Engineer: The target is the co-chaperone DjlA N-terminal domain-containing protein from Glycomyces.

Target sequence: MTNEADMESDMAPAENSALFRAHATARLTGDTVETERLAAAIGDEQCMHHLLFTLTLFSQFVFEELGYEPDPADLAALTKRLHDKHYPPENQFEALRAEAMARAVTGESGLLNEIPHTEQAAYMWAVIDELADKTMTEAELAERFQLAEEARAEMLSEAFESTALSPRRPKAAQADEAAESSGVGETGGPVQYAPEQHAPAQEGADA

Starting minibinder: MSERLEEERRFNEKLLSEMAENDEVARRILRALRRYRDENLEGLSEEEKERKYLRKQNPYIFFLMWLRYFRSKR

Computed backbone of the complex, before any changes:
């Protein structure tokens, strides 16, 4: 009841891509006043959607600038630049945590446990800001935004759509389904699911 | 090189499988990742399959960890 409704509300798609892009642009161009204004406009209700946008954008920058298997020397150089940029660390910025975020998204996901959840977004932004070439054109940046938005939409679709309510099926997926049911397709019948809990899920299992 | 990719993929698969034992969102994601592997990586070398699959897995692990964190705090 309440927990499930809260989770679905937190994960509902939002039509705020323009706001997320504007915030990222202000941040990457060093417009601190606009960055703060836009962060306030995003607010707590859009936090998870914005965090996913940040993640997918972070992934784009890391994959493009450091590669899928980053060279340890490149990671060490990034870490040193971040350390020097944030010294003295009045806000407890730990450059090794920023490095750990980059390593986690490229394979070492266990490193996420070493970084407080409330700090992970800030480290992602520090890495994005350091990897962004200040000479990027508007078109180059827009392309990264678009890829991030597509990745976020896919993640949300995969997380919150039931198997019975597939999105528009690609032709390859329909072919696989047809091949699996090469015999008589009991495709119209909702009774393919055998084990039933006697809870309300009985109707879901029939679907 | 190939050994490192395989170790990281196995760690991620174990983590996702453990999450999926009692989390419907994690189960959906794990199923989607396996479908991606089966439908989109045909014809690639084993090394390229490992790299593409791992690249796909990792952002979902971030997502699941944050989702669980937000649920516990909100």
């Amino acid at each position: 009841m309440t927990n499930e409704a809260d989770m679905e509300s937190d994960m509902a798609p939002a039509e705020n891509s323009a706001l997320f892009r504007a915030h990222a642009t202000a941040r990457l161009t060093g417009d601190t006043v606009e960055t703060e204004r836009l962060a306030a406009a995003i607010g707590d209700e859009q936090c998870m959607h914005h965090l996913l946008f940040t993640l997918t954008l972070f992934s784009q920058f890391v994959f493009e600038e450091l590669g899928y298997e980053p060279d340890p020397a490149d990671l060490a150089a990034l870490t040193k630049r971040l350390h020097d940029k944030h010294y003295p660390p009045e806000n407890q910025f730990e450059a090794l945590r920023a490095e750990a975020m980059a390593r986690a998204v490229t394979g070492e996901s266990g490193l996420l446990n070493e970084i407080p959840h409330t700090e992970q977004a800030a480290y992602m932004w520090a890495v994005i800001d350091e990897l962004a070439d200040k000479t990027m054109t508007e078109a180059e940046l827009a392309e990264r935004f678009q890829l991030a938005e597509e990745a976020r939409a896919e993640m949300l679709s995969e997380a919150f759509e039931s198997t019975a309510l597939s999105p528009r099926r690609p032709k390859a997926a329909q072919a696989d389904e047809a091949a699996e049911s090469s015999g008589v397709g009991e495709t119209g019948g909702p009774v393919q699911y055998a084990p039933e809990q006697h809870a309300p899920a009985q109707e879901g299992a029939d679907a | 090189m190939s050994e490192r990719l395989e170790e990281e993929r196995r760690f991620n698969e174990k983590l996702l499988s453990e999450m999926a034992e009692n989390d419907e969102v994690a189960r959906r994601i794990l199923r989607a990742l396996r479908r991606y592997r089966d439908e989109n990586l045909e014809g690639l070398s084993e090394e390229e399959k490992e790299r593409k699959y791992l690249r796909k897995q990792n952002p979902y692990i971030f997502f699941l960890m944050w989702l669980r964190y937000f649920r516990s705090k909100r």

Analyst: All structures and outcomes here are computational predictions of the interface, not measurements.

Engineer: What happens with A32L in the binder's second helix, plus L54F and P59V in its third?

Analyst: That variant is a much poorer predicted binder. The larger residues at 32 and 54 find only their old partners, target E158 and G107, while valine 59 trades target L55 for M155. The binder moves, and its N58 loses a hydrogen bond to the backbone of target A104. No single replacement can be blamed.

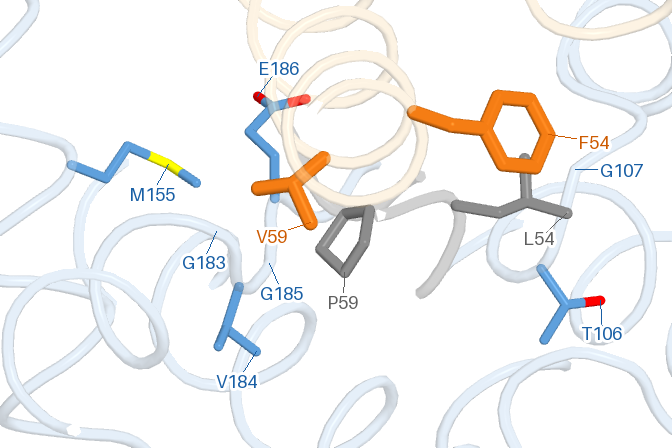
Binder P59V and L54F near target M155 and G107, with old side chains gray, new ones orange and target residues blue. Throughout, dashed lines are the polar contacts of just the one model drawn; a bond that most other predictions lack is treated as absent in the text.

Engineer: How about M1L, at the binder's N-terminus, with A32K?

Analyst: They are predicted to impair binding. Position 1 gives up a faint contact with target E69. Lysine 32 keeps the contact with target E158 and adds a salt bridge, but an exposed ion pair competes with water and may gain little.

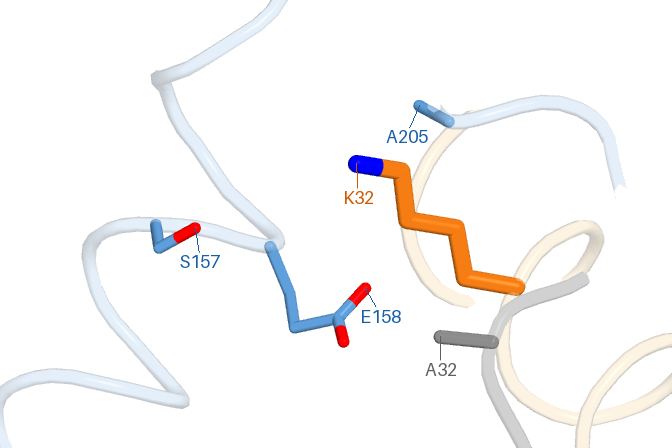
Binder A32K beside target S157 and E158.

Engineer: And L15N in the first helix, with F70W in the third?

Analyst: This is a poorer predicted binder. Position 15 only grazes target S109 either way. Tryptophan 70 keeps target C47 and M48 but loses L51, and nearby binder W66 leaves target L55 and M124 while gaining Q120. The bigger ring may disturb this hydrophobic patch, though L15N could also contribute.

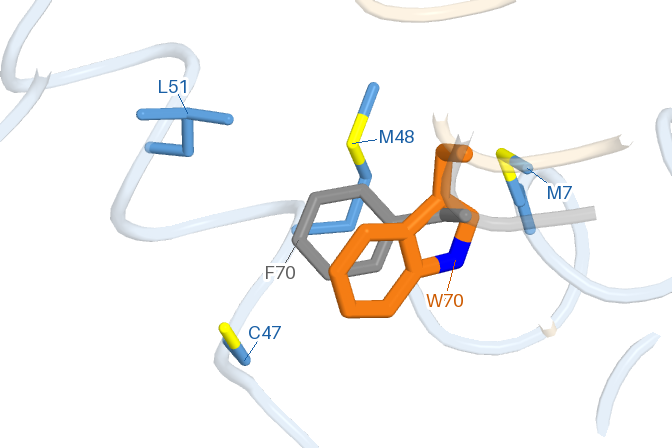
Binder F70W with target C47, M48 and L51.

Engineer: What does L15F do alone?

Analyst: It is predicted to impair binding severely, and no reliable complex emerges. The leucine hardly reaches target S109, so its contacts explain little. It may matter more for the binder's own fold.

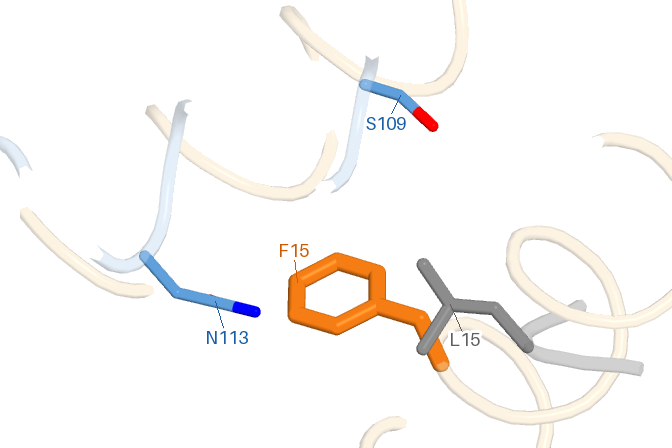
Binder L15F near target S109 and N113.

Engineer: What about R55F, in the third helix?

Analyst: It gives a better predicted binder and becomes the working design. The arginine lay against target F63 and Y68 and hydrogen-bonded to the latter. Phenylalanine gives up that bond and the F63 contact, resting on target Y68 and T106. A nonpolar ring plausibly suits this partly aromatic surface, since covering it carries no cost of stripping water from a charge.

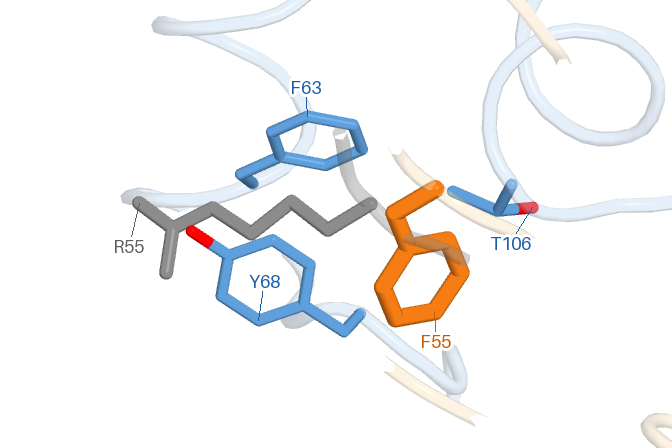
Binder R55F among target F63, Y68 and T106.

Engineer: Keeping F55, what do L54N and N58S do on either side of it?

Analyst: The predicted binder is far poorer, with no trustworthy placement on the target. Leucine 54 covered target G107, and asparagine 58 hydrogen-bonded to the backbone of target A104 and V105. Both grip the same short stretch, and this variant cannot separate their effects.

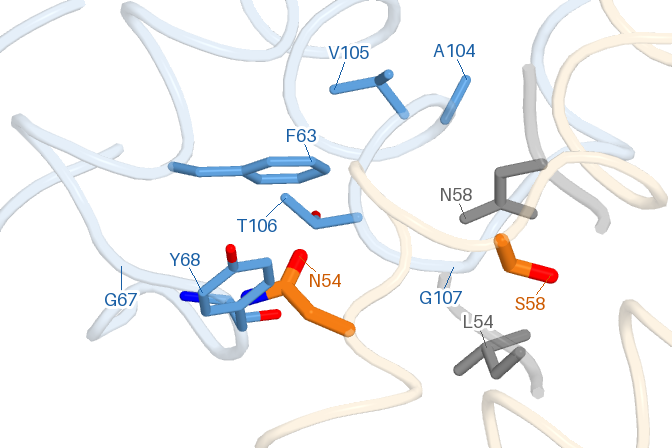
Binder L54N and N58S, laid onto the earlier pose, near target A104, V105 and G107.

Engineer: And K52I, earlier in that helix?

Analyst: It is predicted to impair binding greatly, leaving no dependable complex. Lysine 52 has no consistent target partner in the working design, so the contacts do not explain this.

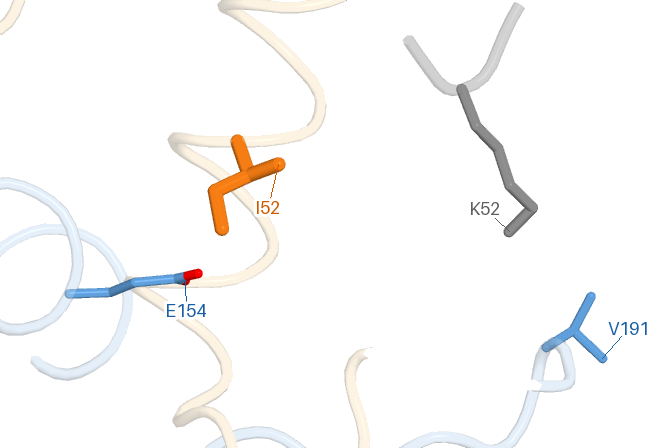
Binder K52I, laid onto the earlier pose, with target E154 and V191.

Engineer: What about E8L in the first helix, with P59M and F62I in the third?

Analyst: Together they are predicted to improve binding, and all three enter the working design. Leucine 8 still touches target G107 and E108, without glutamate's repulsion from E108. Proline 59 was touching target M155, and the longer methionine also reaches target T56 and S59. Isoleucine 62 keeps target L55, V105 and L112, exchanging M101 and A104 for M124. Charge relief and a closer hydrophobic fit are both plausible, but the credit belongs to the set.

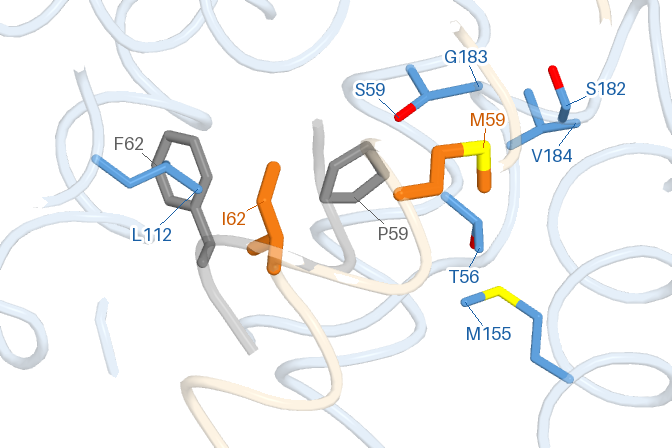
Binder F62I and P59M with target T56, S59, L112 and M155.

Engineer: How does V25F, in the second helix, fare?

Analyst: It makes a poorer predicted binder. The ring keeps valine's partners, target A159 and F160, and adds E4. But the binder resettles, separating its F55 from target V105 and its I62 from target M124. Extra bulk at the edge may compromise the central fit.

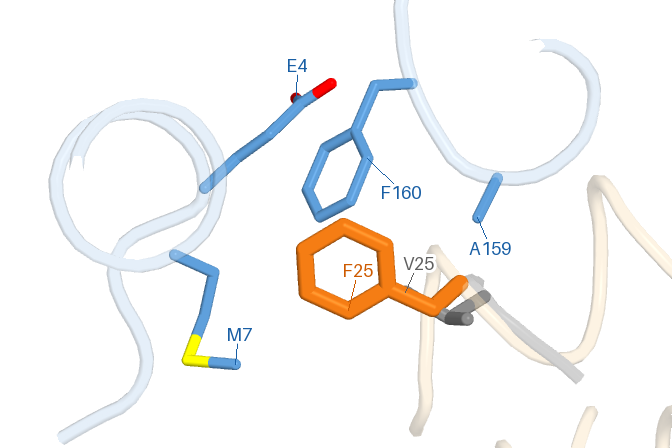
Binder V25F near target E4, A159 and F160.

Engineer: What if F55R and M59P restore those starting residues?

Analyst: Predicted binding is about the same, so the working design stays. Arginine regains its hydrogen bond to target Y68 but loses target S59, V105 and T106. Proline keeps target M155, swapping T56 and S59 for V105. With binder L8 and I62 present, the F55 and M59 pair appears dispensable.

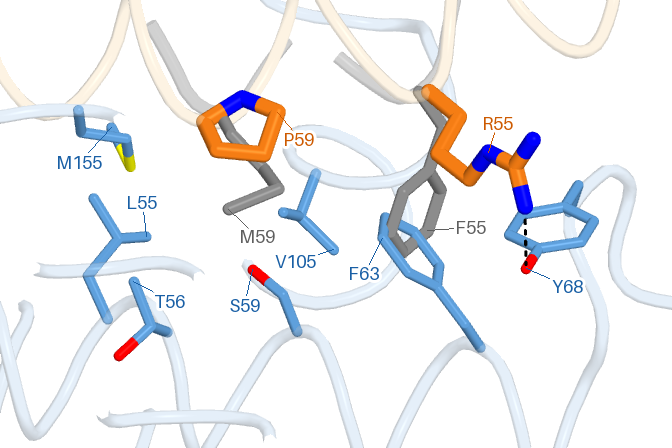
Binder F55R and M59P with target S59, F63, Y68, V105 and M155.

Engineer: And L8V and F55M, with E42P in a binder loop?

Analyst: These are predicted to impair binding. Valine 8 no longer reaches target E108, and binder R4 loses its salt bridge to that residue. Methionine 55 retains only target F63 from the ring's broad footprint. Thinner packing may be responsible, though proline 42, which like the glutamate has no lasting target contact, could affect the fold.

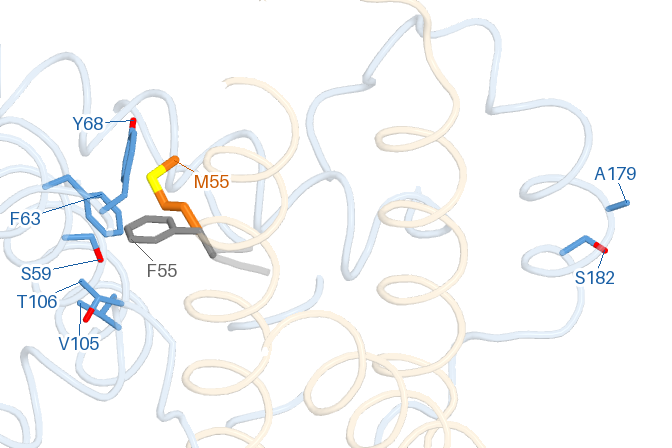
Binder F55M with target S59, F63, Y68, V105 and T106.

Engineer: What about R51Q and K56T in the third helix, with R74E at the C-terminus?

Analyst: Predicted binding is essentially unchanged, and they are not kept. Glutamine 51 stays against target Y68 and turns a salt bridge with target E69 into a hydrogen bond. Threonine 56 drops the bridge to target E154, while position 74 goes from brushing target P200 to touching N3. Neither salt bridge seems essential.

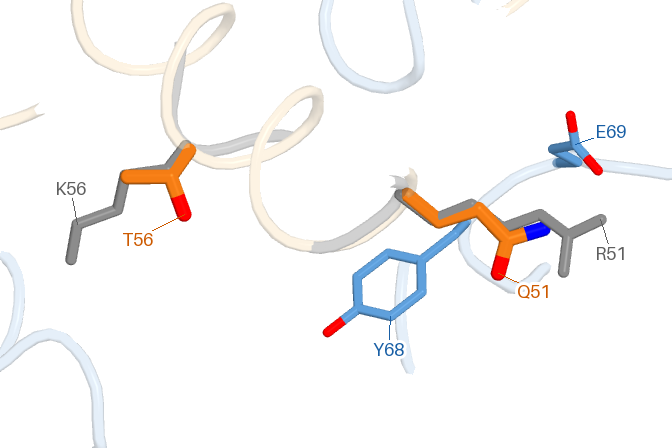
Binder R51Q and K56T near target Y68 and E69, with the old binder laid onto the new pose.

Engineer: And the neighboring replacements L54Q, F55Y and K56E?

Analyst: They yield a much poorer predicted binder, with no credible docking. Glutamine puts a polar group where leucine covered target G107, tyrosine adds a hydroxyl to a well-packed ring, and glutamate puts a negative charge where lysine paired with target E154. Any of these could hurt.

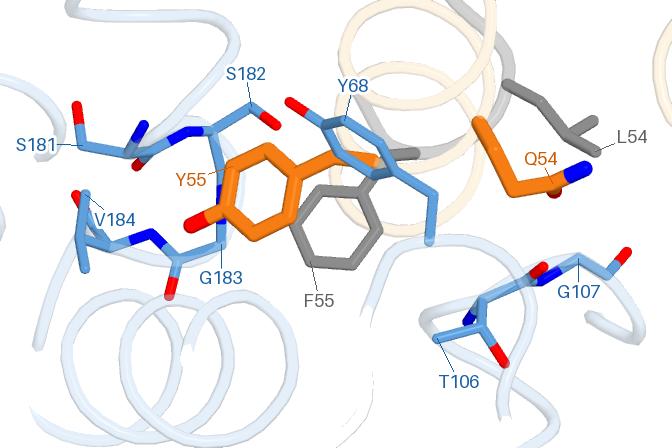
Binder L54Q and F55Y, laid onto the earlier pose, near target Y68, T106 and G107.

Engineer: What does Y60H do, midway along that helix?

Analyst: Predicted binding holds level, and tyrosine stays. Histidine keeps the contact with target M155 and adds a hydrogen bond to target E158. Meanwhile binder F55 slips off target V105 and T106, so gains and losses may cancel.

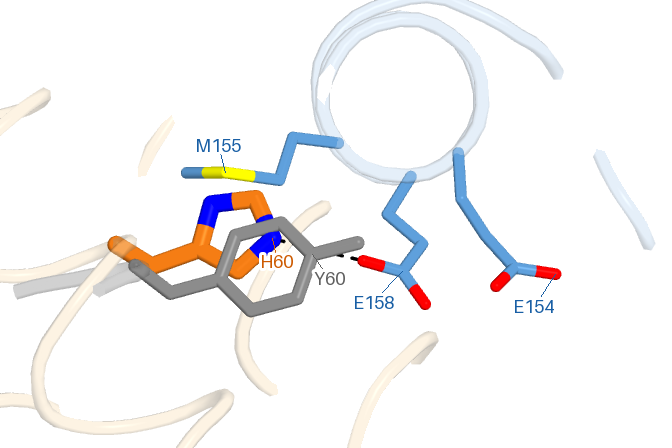
Binder Y60H with target E154, M155 and E158.

Engineer: How about E39R in the second helix, with N58S?

Analyst: The pair is predicted to improve binding and joins the working design. Neither residue at 39 holds onto the target. Asparagine 58 hydrogen-bonded to the backbone of target A104 and V105, whereas serine bonds to that of A104 and G107 while still touching V105. Binder N12 also gains a bond to the G107 backbone. The shorter side chain may fit this turn more snugly, which hints that L54N caused the earlier loss, albeit in a different background.

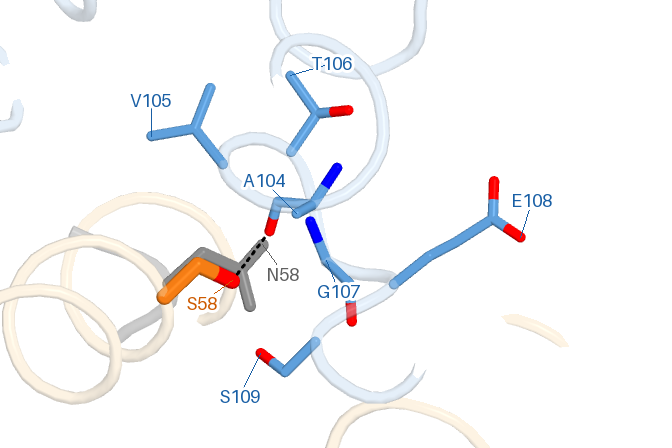
Binder N58S beside target A104, V105 and G107.

Engineer: From there, what about N40D in the second helix, with K52I?

Analyst: Predicted binding is heavily impaired, and no convincing complex forms. Asparagine 40 had no regular target partner, while lysine 52 now rests on target Y68. K52I is the likelier cause, given its earlier result without that contact. Perhaps the branched isoleucine unsettles the binder's helix.

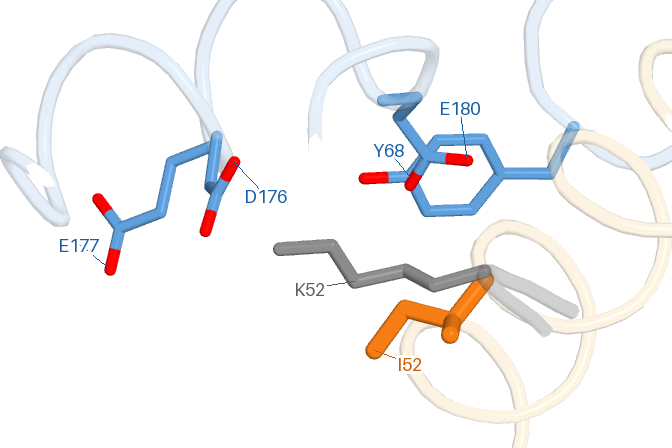
Binder K52I, laid onto the earlier pose, near target Y68.

Engineer: What if R39E reverses that one charge change?

Analyst: It makes no clear difference to predicted binding, and R39 remains. Neither side chain engages the target steadily. Since this variant keeps serine 58, it points to N58S as the source of the pair's gain.

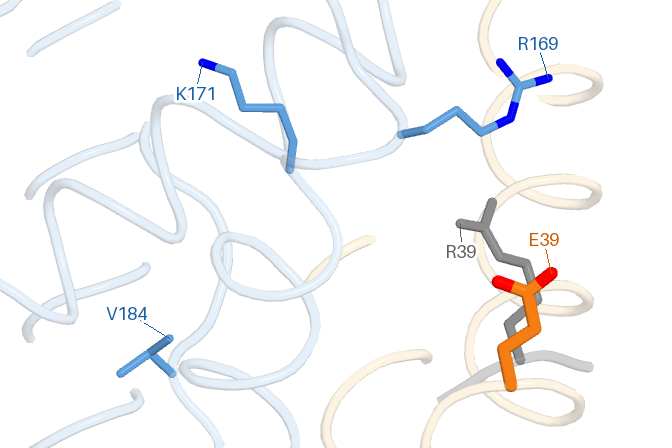
Binder R39E with target R169, K171 and V184.

Engineer: And M1S and N40D, with R71E late in the third helix?

Analyst: This is a comparable predicted binder, and it is not adopted. Serine 1 picks up a glancing contact with target E69, position 40 stays unengaged, and glutamate 71 loses arginine's salt bridge to target E4. Tolerance of N40D here further implicates K52I.

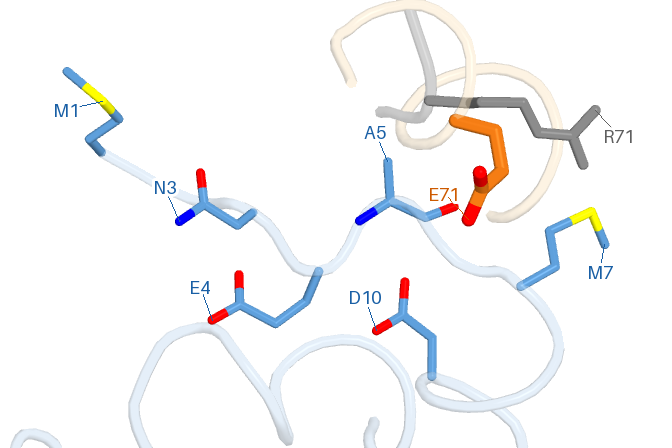
Binder R71E near target N3, E4 and M7.

Engineer: Which design comes out best overall?

Analyst: The working design with E8L, E39R, R55F, N58S, P59M and F62I. It is a far better predicted binder than the start, with a confidently modelled interface.

Final sequence: MSERLEELRRFNEKLLSEMAENDEVARRILRALRRYRDRNLEGLSEEEKERKYLFKQSMYIIFLMWLRYFRSKR

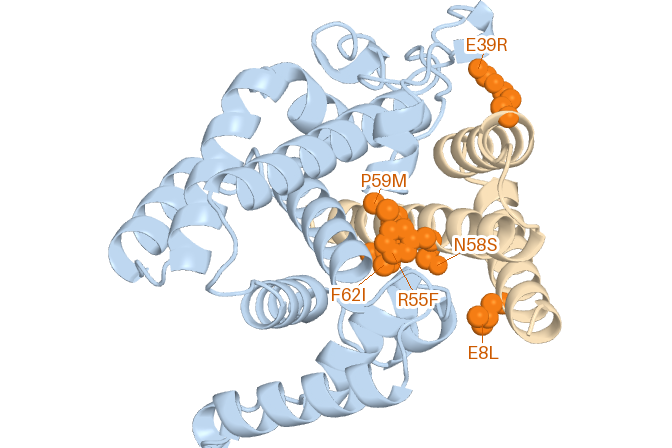
The final complex, target pale blue and binder pale orange, with side chains that differ from the start as orange spheres.

Engineer: So what does this target want from a binder?

Analyst: The predictions favor a largely hydrophobic face on the third helix. Binder I62, F63, W66 and F70 cover the patch formed by target M48, L51, L52, L55, L112 and M124, though their individual contributions are not isolated. Binder F55 and M59 extend that face toward target F63 and M155, with arginine and proline a workable alternative pair.

Around target A104 to E108, they favor a small hydrogen-bonding serine at binder position 58 and leucines at 8 and 54. Position 60 accepts tyrosine or histidine, and the salt bridges from 51, 56 and 71 appear optional.

They disfavor phenylalanine at 15 or 25 and isoleucine at 52. Less certainly, because other replacements came along, they argue against polar residues at 54, larger ones at 32 or 70, and an acidic residue at 8 facing target E108.